Designing a minibinder against a TusE/DsrC/DsvC family sulfur relay protein

The surface this binder covers is a patch of helices and adjoining loops, where hydrophobic side chains lie among acidic and basic ones. It belongs to a sulfur relay protein of the TusE/DsrC/DsvC family.

Target sequence: MSYTINGVEKEVDDYGYLLEPDFSEEAVQVIADACGITLTEQHRKVVDYLRTKFKEDGHTPNMRNLIKGLQEEGDLPEADSALLFDLFPDGGAAKQGCKVAGLPQPKGKGGY

Starting binder, 72 residues: SYEKEELLRIFKILYEEDLSYVKDYDEEFVREDEGFQAFVKYFMKVTGKSEEETHEMLKKDAKKVYDIMEAN

The two are predicted to dock like this:
């Protein structure tokens, strides 16, 4: 299974996550379309924050830390569990948000 | 407003779908998060428990709270 991003085929795992990160804007649009998501400014703030955390830490936060981080650092002060579920309904923002952000599948119970 | 099934999924976000982790209860987060506030309000409505009783139940046995919510 793969997506075509910037004219290149990118491999995905069985759950639709890229095997290697792709930080391009086209990755976001291609994967959001595949998920049936119409991107809004709020979606993009979540995606940008997840990409930033992945670049800084090599992994992404769990849902609780994602919400707190979006409120404090990610320019989404209205973030809460309900909003993030509305934005990313298939597994939540900590999982589906990473998929749309062009990131690999989050690992483990304690770390997404 | 949220349907019961949506509230149950929001609940599982707190426990990352591992309802055996009682120590995962984060009182400050649950009291401040509007989604978890909606869950607590719904639980109070269907059970007659007070808000403080609900939080004490969540702290002691989150799986039990989930099971009660799902059954009602």
């Amino acid at each position: 299974m793969s997506y075509t991003i910037n004219g290149v085929e990118k491999e995905v795992d069985d759950y639709g996550y890229l095997l290697e990160p792709d930080f391009s804007e086209e990755a976001v649009q291609v994967i959001a379309d595949a998920c049936g998501i119409t991107l809004t400014e709020q979606h993009r703030k979540v995606v940008d924050y997840l990409r930033t955390k992945f670049k800084e830490d090599g992994h992404t936060p769990n849902m609780r830390n994602l919400i707190k981080g979006l409120q404090e650092e990610g320019d989404l002060p209205e973030a809460d569990s309900a909003l993030l579920f509305d934005l990313f309904p298939d597994g939540g923002a900590a999982k589906q948000g990473c998929k749309v952000a062009g990131l690999p599948q989050p690992k483990g119970k304690g770390g997404y | 407003s949220y349907e019961k099934e949506e509230l149950l999924r929001i609940f599982k976000i707190l426990y990352e779908e591992d309802l055996s982790y009682v120590k995962d209860y984060d009182e400050e987060f649950v009291r401040e998060d509007e989604g978890f506030q909606a869950f607590v309000k719904y639980f109070m409505k269907v059970t007659g428990k007070s808000e403080e009783e609900t939080h004490e139940m969540l702290k002691k046995d989150a799986k039990k709270v989930y099971d009660i919510m799902e059954a009602n």

At the start, the binder's first helix lies against the target's Met63, Ala82 and Phe85, while binder Phe29 rests on target Arg64 and Ile67. All structures and binding outcomes here are predicted by a model, and none is measured in an experiment. Each step edits the baseline, meaning the best binder so far, and its edits carry forward only if the variant ranks higher.

Step 1. Problem: What does Asp18→Pro do in a binder loop? Solution: The variant ranks lower. Asp18 has no steady contact with the target, yet with proline the model cannot place the binder confidently. Contacts do not explain this, though the loop's shape may depend on the aspartate.

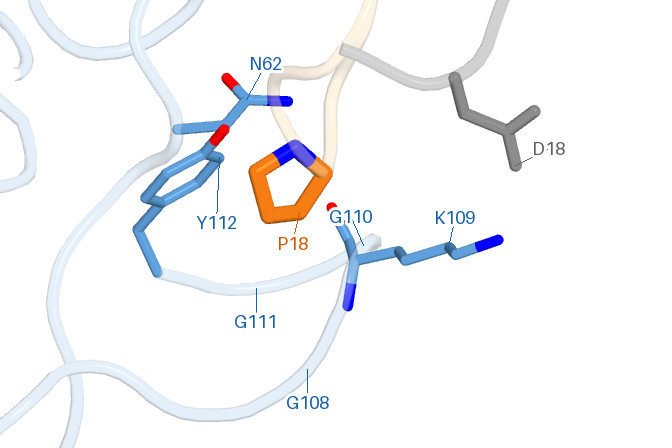
Asp18→Pro laid onto the baseline pose near target Asn62 and Lys109, with the old side chain gray, the new one orange and target residues blue. These views use one predicted model apiece and draw its polar contacts as dashes; the text counts only contacts that most of the models share.

Step 2. Problem: How do Asp26→Tyr in a loop and Gly35→Tyr in helix 4 fare together? Solution: Predicted affinity is lower, and the pose becomes uncertain. Tyrosine cannot reproduce Asp26's salt bridge to target Lys68, and a ring may crowd the spot where Gly35 grazes target Asp80, Ser81 and Ala82. Either edit could be responsible.

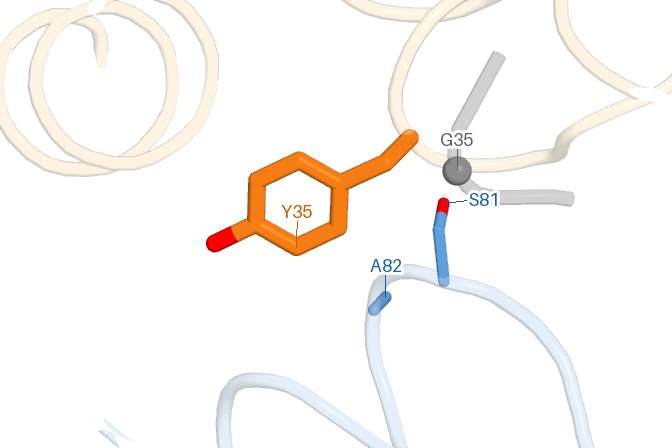
Gly35→Tyr beside target Ser81 and Ala82.

Step 3. Problem: What about a flexible, nonpolar loop residue, Asp18→Met? Solution: It is inferior by the score, with no reliable placement. Again there is no steady contact to lose. Since methionine and proline both do poorly, losing the aspartate seems a likelier cause than proline's rigidity alone.

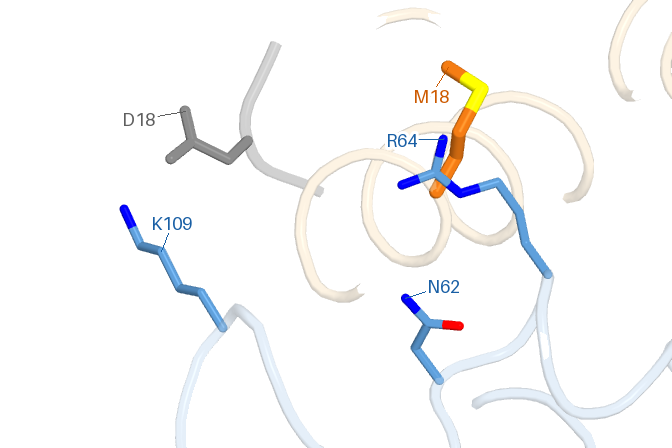
Asp18→Met laid onto the baseline pose near target Asn62, Arg64 and Lys109.

Step 4. Problem: How does helix 1 respond to Ile10→Val and Ile13→Thr? Solution: The pair ranks lower. In the baseline, Ile10 touches target Ala82 and Ile13 touches target Met63. Both replacements are smaller and threonine is polar, so reduced hydrophobic contact may be why the model finds no dependable pose.

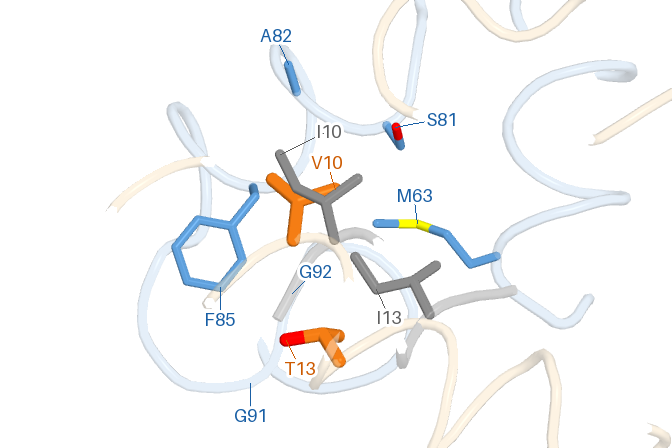
Ile10→Val and Ile13→Thr with target Met63, Ala82 and Phe85.

Step 5. Problem: What follows from Glu6→Tyr in helix 1 with Phe29→Val in helix 3? Solution: Predicted affinity falls, and the binder's position is in doubt. Baseline Glu6 leans on target Phe85, and Phe29 spans target Arg64 and Ile67. Valine probably cannot reach as far as the ring, although its effect is not isolated.

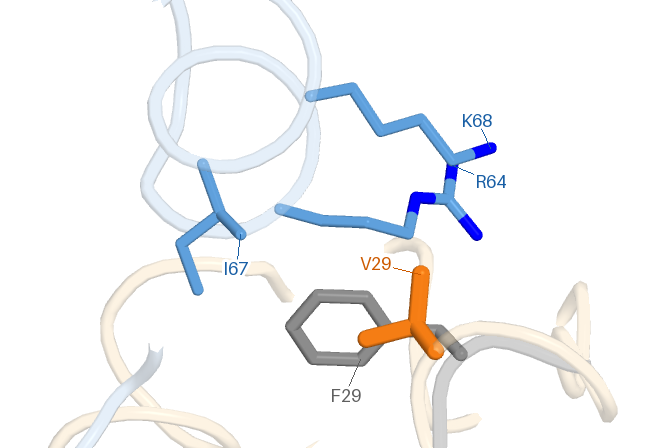
Phe29→Val facing target Arg64, Ile67 and Lys68.

Step 6. Problem: Does Arg9→Leu suit helix 1? Solution: It ranks lower. Arginine's long side chain lies against target Phe85, whereas the leucine variant has no trustworthy pose. A hydrophobic residue might seem a natural neighbor for an aromatic ring, but arginine's reach or charge apparently matters more.

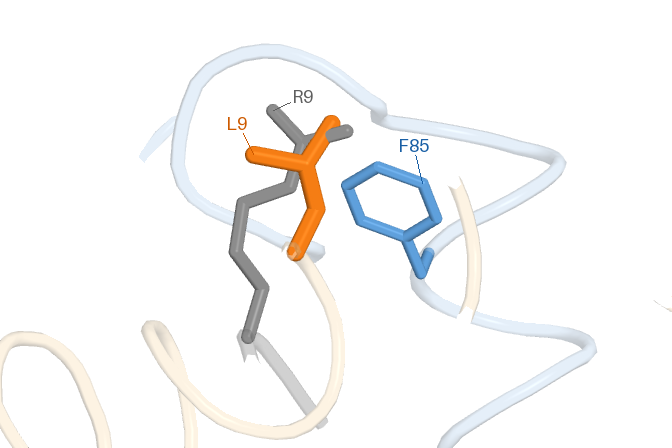
Arg9→Leu next to target Phe85.

Step 7. Problem: What does the bulk of Ile10→Trp do in helix 1? Solution: The rank is about the same, so the baseline stays. Tryptophan keeps the contact with target Ala82 and adds Phe85. However, binder Glu6 and Arg9 leave that ring, and binder Tyr2 loses its hydrogen bond to target Asp86. Gains and losses plausibly cancel.

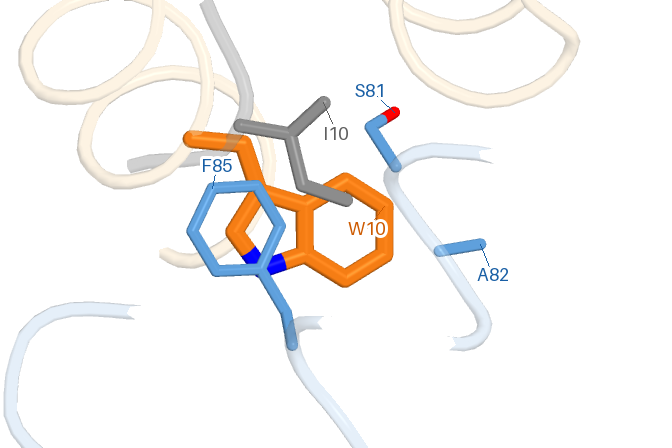
Ile10→Trp with target Ser81, Ala82 and Phe85.

Step 8. Problem: What comes of shortening two side chains, with Ile13→Val in helix 1 and Glu16→Asp in the following loop? Solution: Predicted affinity is essentially unchanged, and neither edit is kept. Position 13 gives up target Met63 and only brushes Gly91, position 16 leaves target Tyr112, and binder Glu6 slips off target Phe85. These contacts seem to contribute little in this baseline.

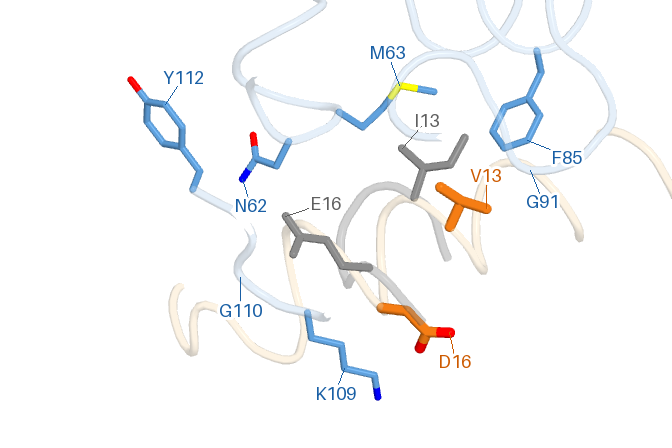
Ile13→Val and Glu16→Asp with target Met63, Phe85, Gly91 and Tyr112.

Step 9. Problem: Where does Asp18→Ala in the loop, with Gly35→Lys in helix 4, leave the design? Solution: It ranks lower, without a convincing pose. Lysine puts a long, charged chain where glycine skims target Asp80, Ser81 and Ala82. Replacing Asp18 has already proved costly alone, so the blame cannot be assigned to lysine.

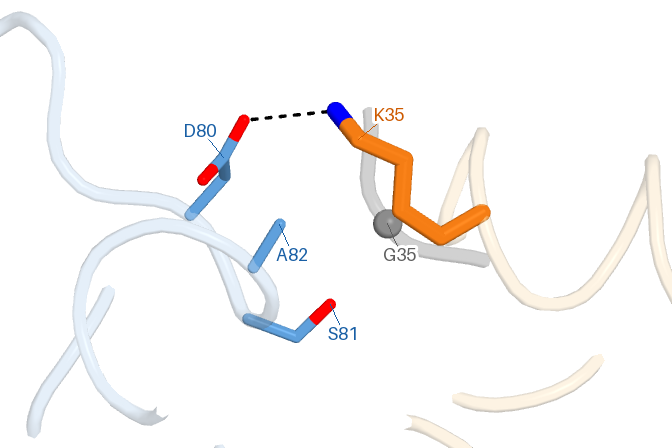
Gly35→Lys near target Asp80, Ser81 and Ala82.

Step 10. Problem: How does Ile13→Tyr fare in helix 1? Solution: Predicted affinity is far higher, and this variant becomes the baseline. Where isoleucine touches target Met63, tyrosine lies against target Phe85, Gly91 and Gly92 and hydrogen bonds to the backbone of Pro89 and Gly91. Glycines leave their backbone accessible, which likely suits a flat ring tipped with a hydroxyl. Binder Tyr2 also gains contact with target Phe85, and binder Arg9 forms a salt bridge to target Asp90.

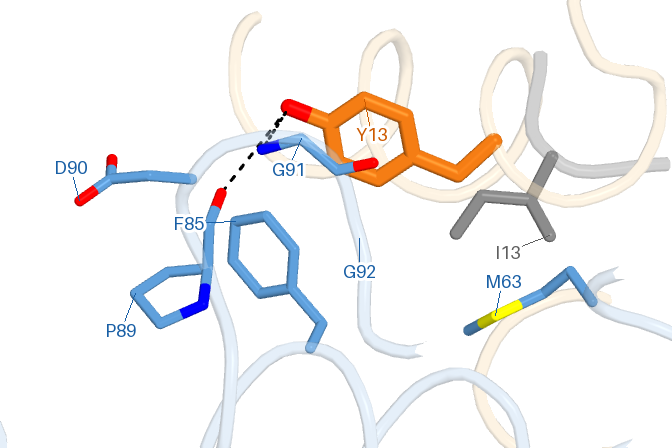
Ile13→Tyr with target Met63, Phe85 and the loop from Pro89 to Gly92.

Step 11. Problem: What is the effect of Tyr13→Met together with Asp24→Asn in helix 2? Solution: The variant is inferior by the score. Methionine still meets target Phe85, Gly91 and Gly92 but lacks tyrosine's hydrogen bonds. Asn24 retains a backbone hydrogen bond to target Arg64 but loses the salt bridge. Polar interactions appear to matter, though the two losses cannot be separated.

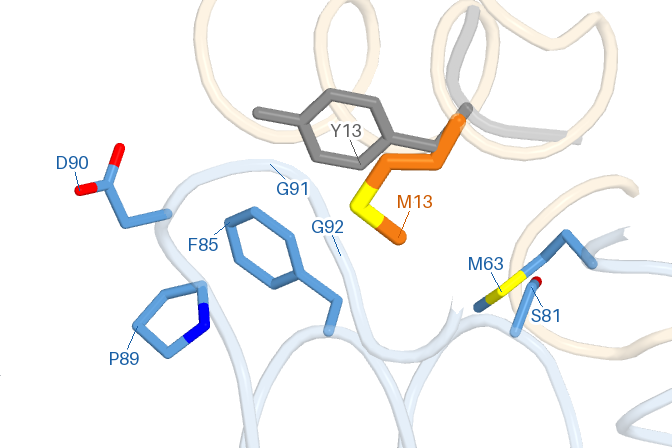
Tyr13→Met with target Phe85, Pro89, Gly91 and Gly92.

Step 12. Problem: What do Ile10→Gly and Leu14→His do to helix 1? Solution: The design ranks far lower, and its pose is unresolved. Baseline Ile10 covers target Ser81 and Phe85, and Leu14 also meets Ser81. Glycine removes a side chain and tends to destabilize helices, while histidine adds polarity, so together they may undo this hydrophobic face.

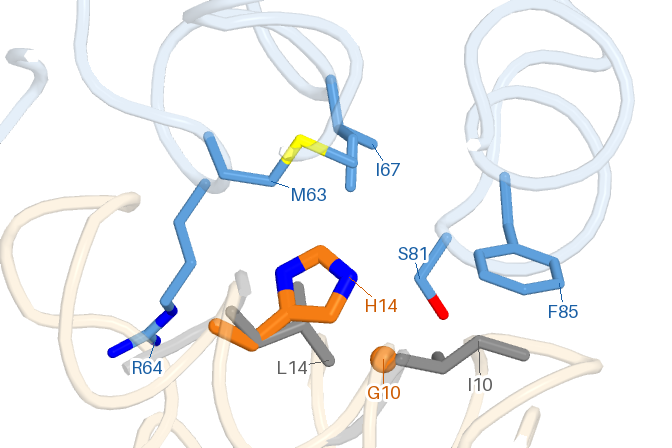
Ile10→Gly and Leu14→His laid onto the baseline pose by target Arg64, Ser81 and Phe85.

Step 13. Problem: How do Tyr15→Phe in helix 1 and Phe36→Met in helix 4 compare with the baseline? Solution: They rank far higher, and both carry forward. Position 15 loses a glancing contact with target Arg64, and position 36 only grazes target Ser81 before and after. Binder Phe29 gains contact with target Lys68. These shifts hardly explain so large a gain, which might instead reflect how the binder's own helices fit together.

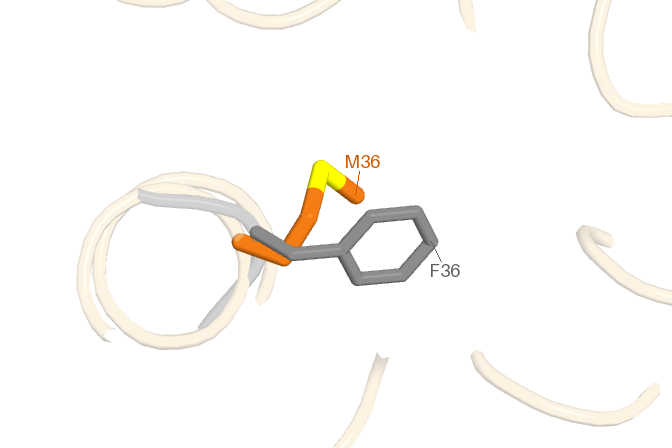
Phe36→Met, with no target residue close enough to be drawn.

Step 14. Problem: Does the shorter acid of Glu6→Asp matter in helix 1? Solution: The score is about level, and Glu6 stays. Both side chains rest against target Phe85, suggesting that this contact tolerates either length.

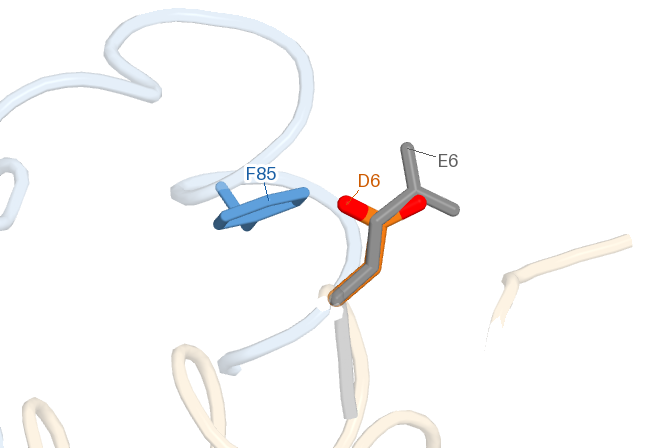
Glu6→Asp beside target Phe85.

Step 15. Problem: What happens with Glu16→Gly in the loop and Glu34→Lys in helix 4? Solution: Predicted affinity is higher, giving a new baseline. Glu34 holds a negative charge close to target Asp80, and lysine keeps the contact without the repulsion, though no salt bridge appears. Gly16 gives up only a faint touch on target Lys109. Charge relief is a plausible reason, but neither edit is tested alone.

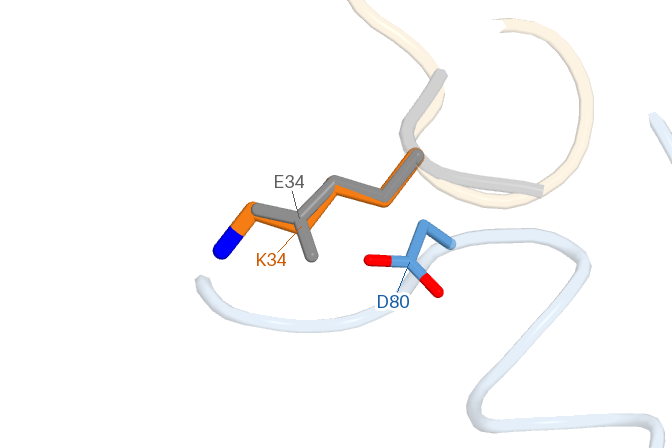
Glu34→Lys beside target Asp80.

Step 16. Problem: How does the design take Glu6→Tyr in helix 1 with Gly35→Pro in helix 4? Solution: It ranks lower, despite new contacts. Tyr6 keeps target Phe85, adds Ala82 and hydrogen bonds to Asp86, while Pro35 presses against target Asp80, Ser81 and Ala82. Binder Ile10 and Tyr13 gain contacts too. But binder Tyr2 loses its hold on target Ala82 and Phe85, including a backbone hydrogen bond. That loss, or strain from proline in a helix, may outweigh the additions.

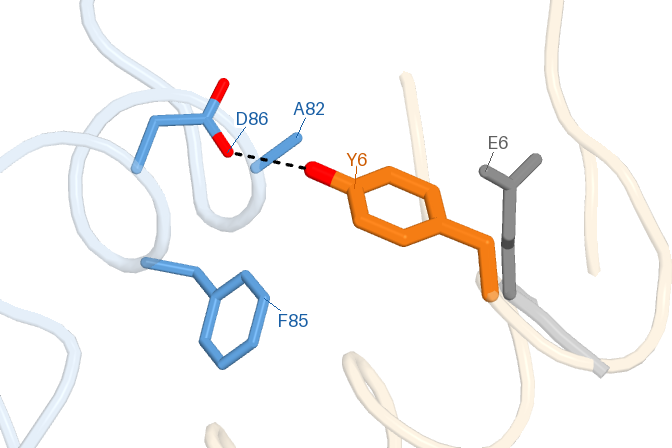
Glu6→Tyr near target Ala82, Phe85 and Asp86, with the old binder laid onto the new pose.

Step 17. Problem: What does the polar edit Leu14→Gln do in helix 1? Solution: Predicted affinity is lower. Leucine sits against target Arg64 and Ser81, whereas glutamine contacts target Met63 instead. A branched hydrophobic side chain probably fills this space better than an amide, which is costly to remove from water.

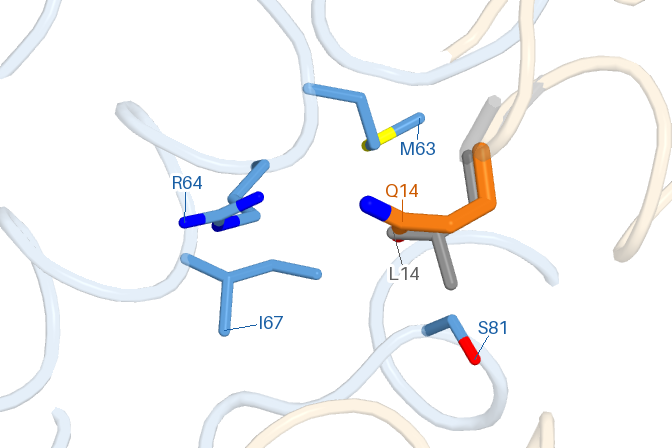
Leu14→Gln among target Met63, Arg64, Ile67 and Ser81.

Step 18. Problem: What results from Asp18→Glu in the loop and Gly35→Trp in helix 4? Solution: The variant is far inferior by the score and cannot be placed reliably. Baseline Asp18 only brushes target Lys109, and Gly35 skims target Ser81 and Ala82. Tryptophan may be too large for that gap, though the loop edit could also contribute.

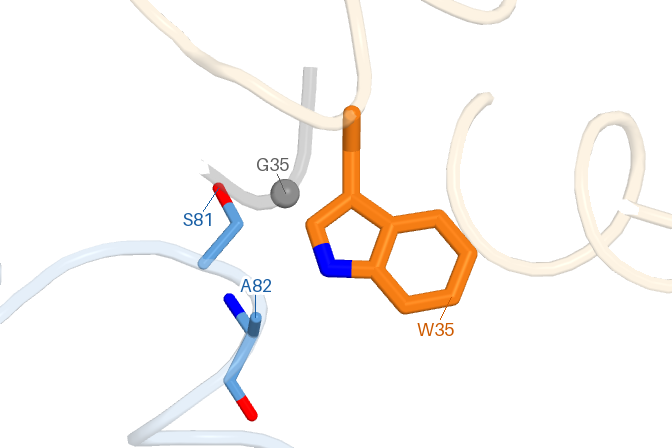
Gly35→Trp beside target Ser81 and Ala82.

The best design overall is the baseline from step 15, which ranks far higher than the start and has a confidently predicted interface. It carries Ile13→Tyr, Tyr15→Phe, Glu16→Gly, Glu34→Lys and Phe36→Met.

Final sequence: SYEKEELLRIFKYLFGEDLSYVKDYDEEFVREDKGMQAFVKYFMKVTGKSEEETHEMLKKDAKKVYDIMEAN

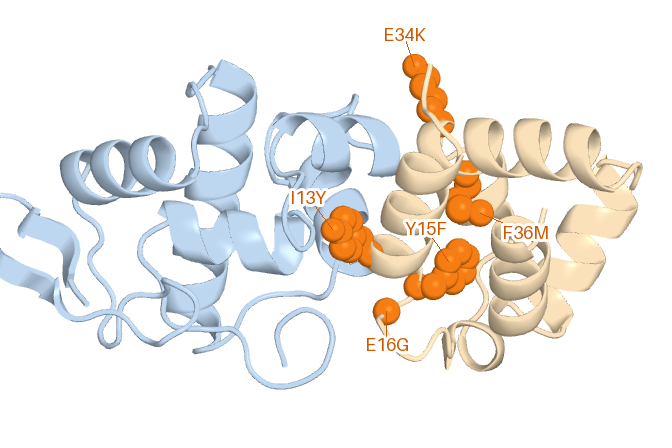
The final complex, with the target pale blue, the binder pale orange and side chains that differ from the start as orange spheres.

The predictions favor a binder that surrounds target Phe85 and reaches the backbone of the neighboring loop. Tyrosine at binder position 13 does both and is the best-supported single choice. Around it, they favor a long, positive Arg9 near target Asp90 and hydrophobic side chains at 10 and 14, with Tyr2 seated on target Ala82, Phe85 and Asp86. Either acid serves at position 6.

Elsewhere in the modelled interface, binder Phe29 covers target Arg64, Ile67 and Lys68, binder Asp26 pairs with that lysine, and binder Asp33 hydrogen bonds to target Ser81. Binder Phe15 with Met36, and Gly16 with Lys34, are favored as pairs, the latter removing an acid beside target Asp80.

The predictions argue against replacing binder Asp18, despite its scant contact, and against putting leucine at 9 or a polar residue at 14. Glycine is the safest choice at 35, although every alternative comes with a second edit. Added contacts also deserve caution when they displace existing ones, since neither Trp10 nor Tyr6 with Pro35 raises predicted affinity.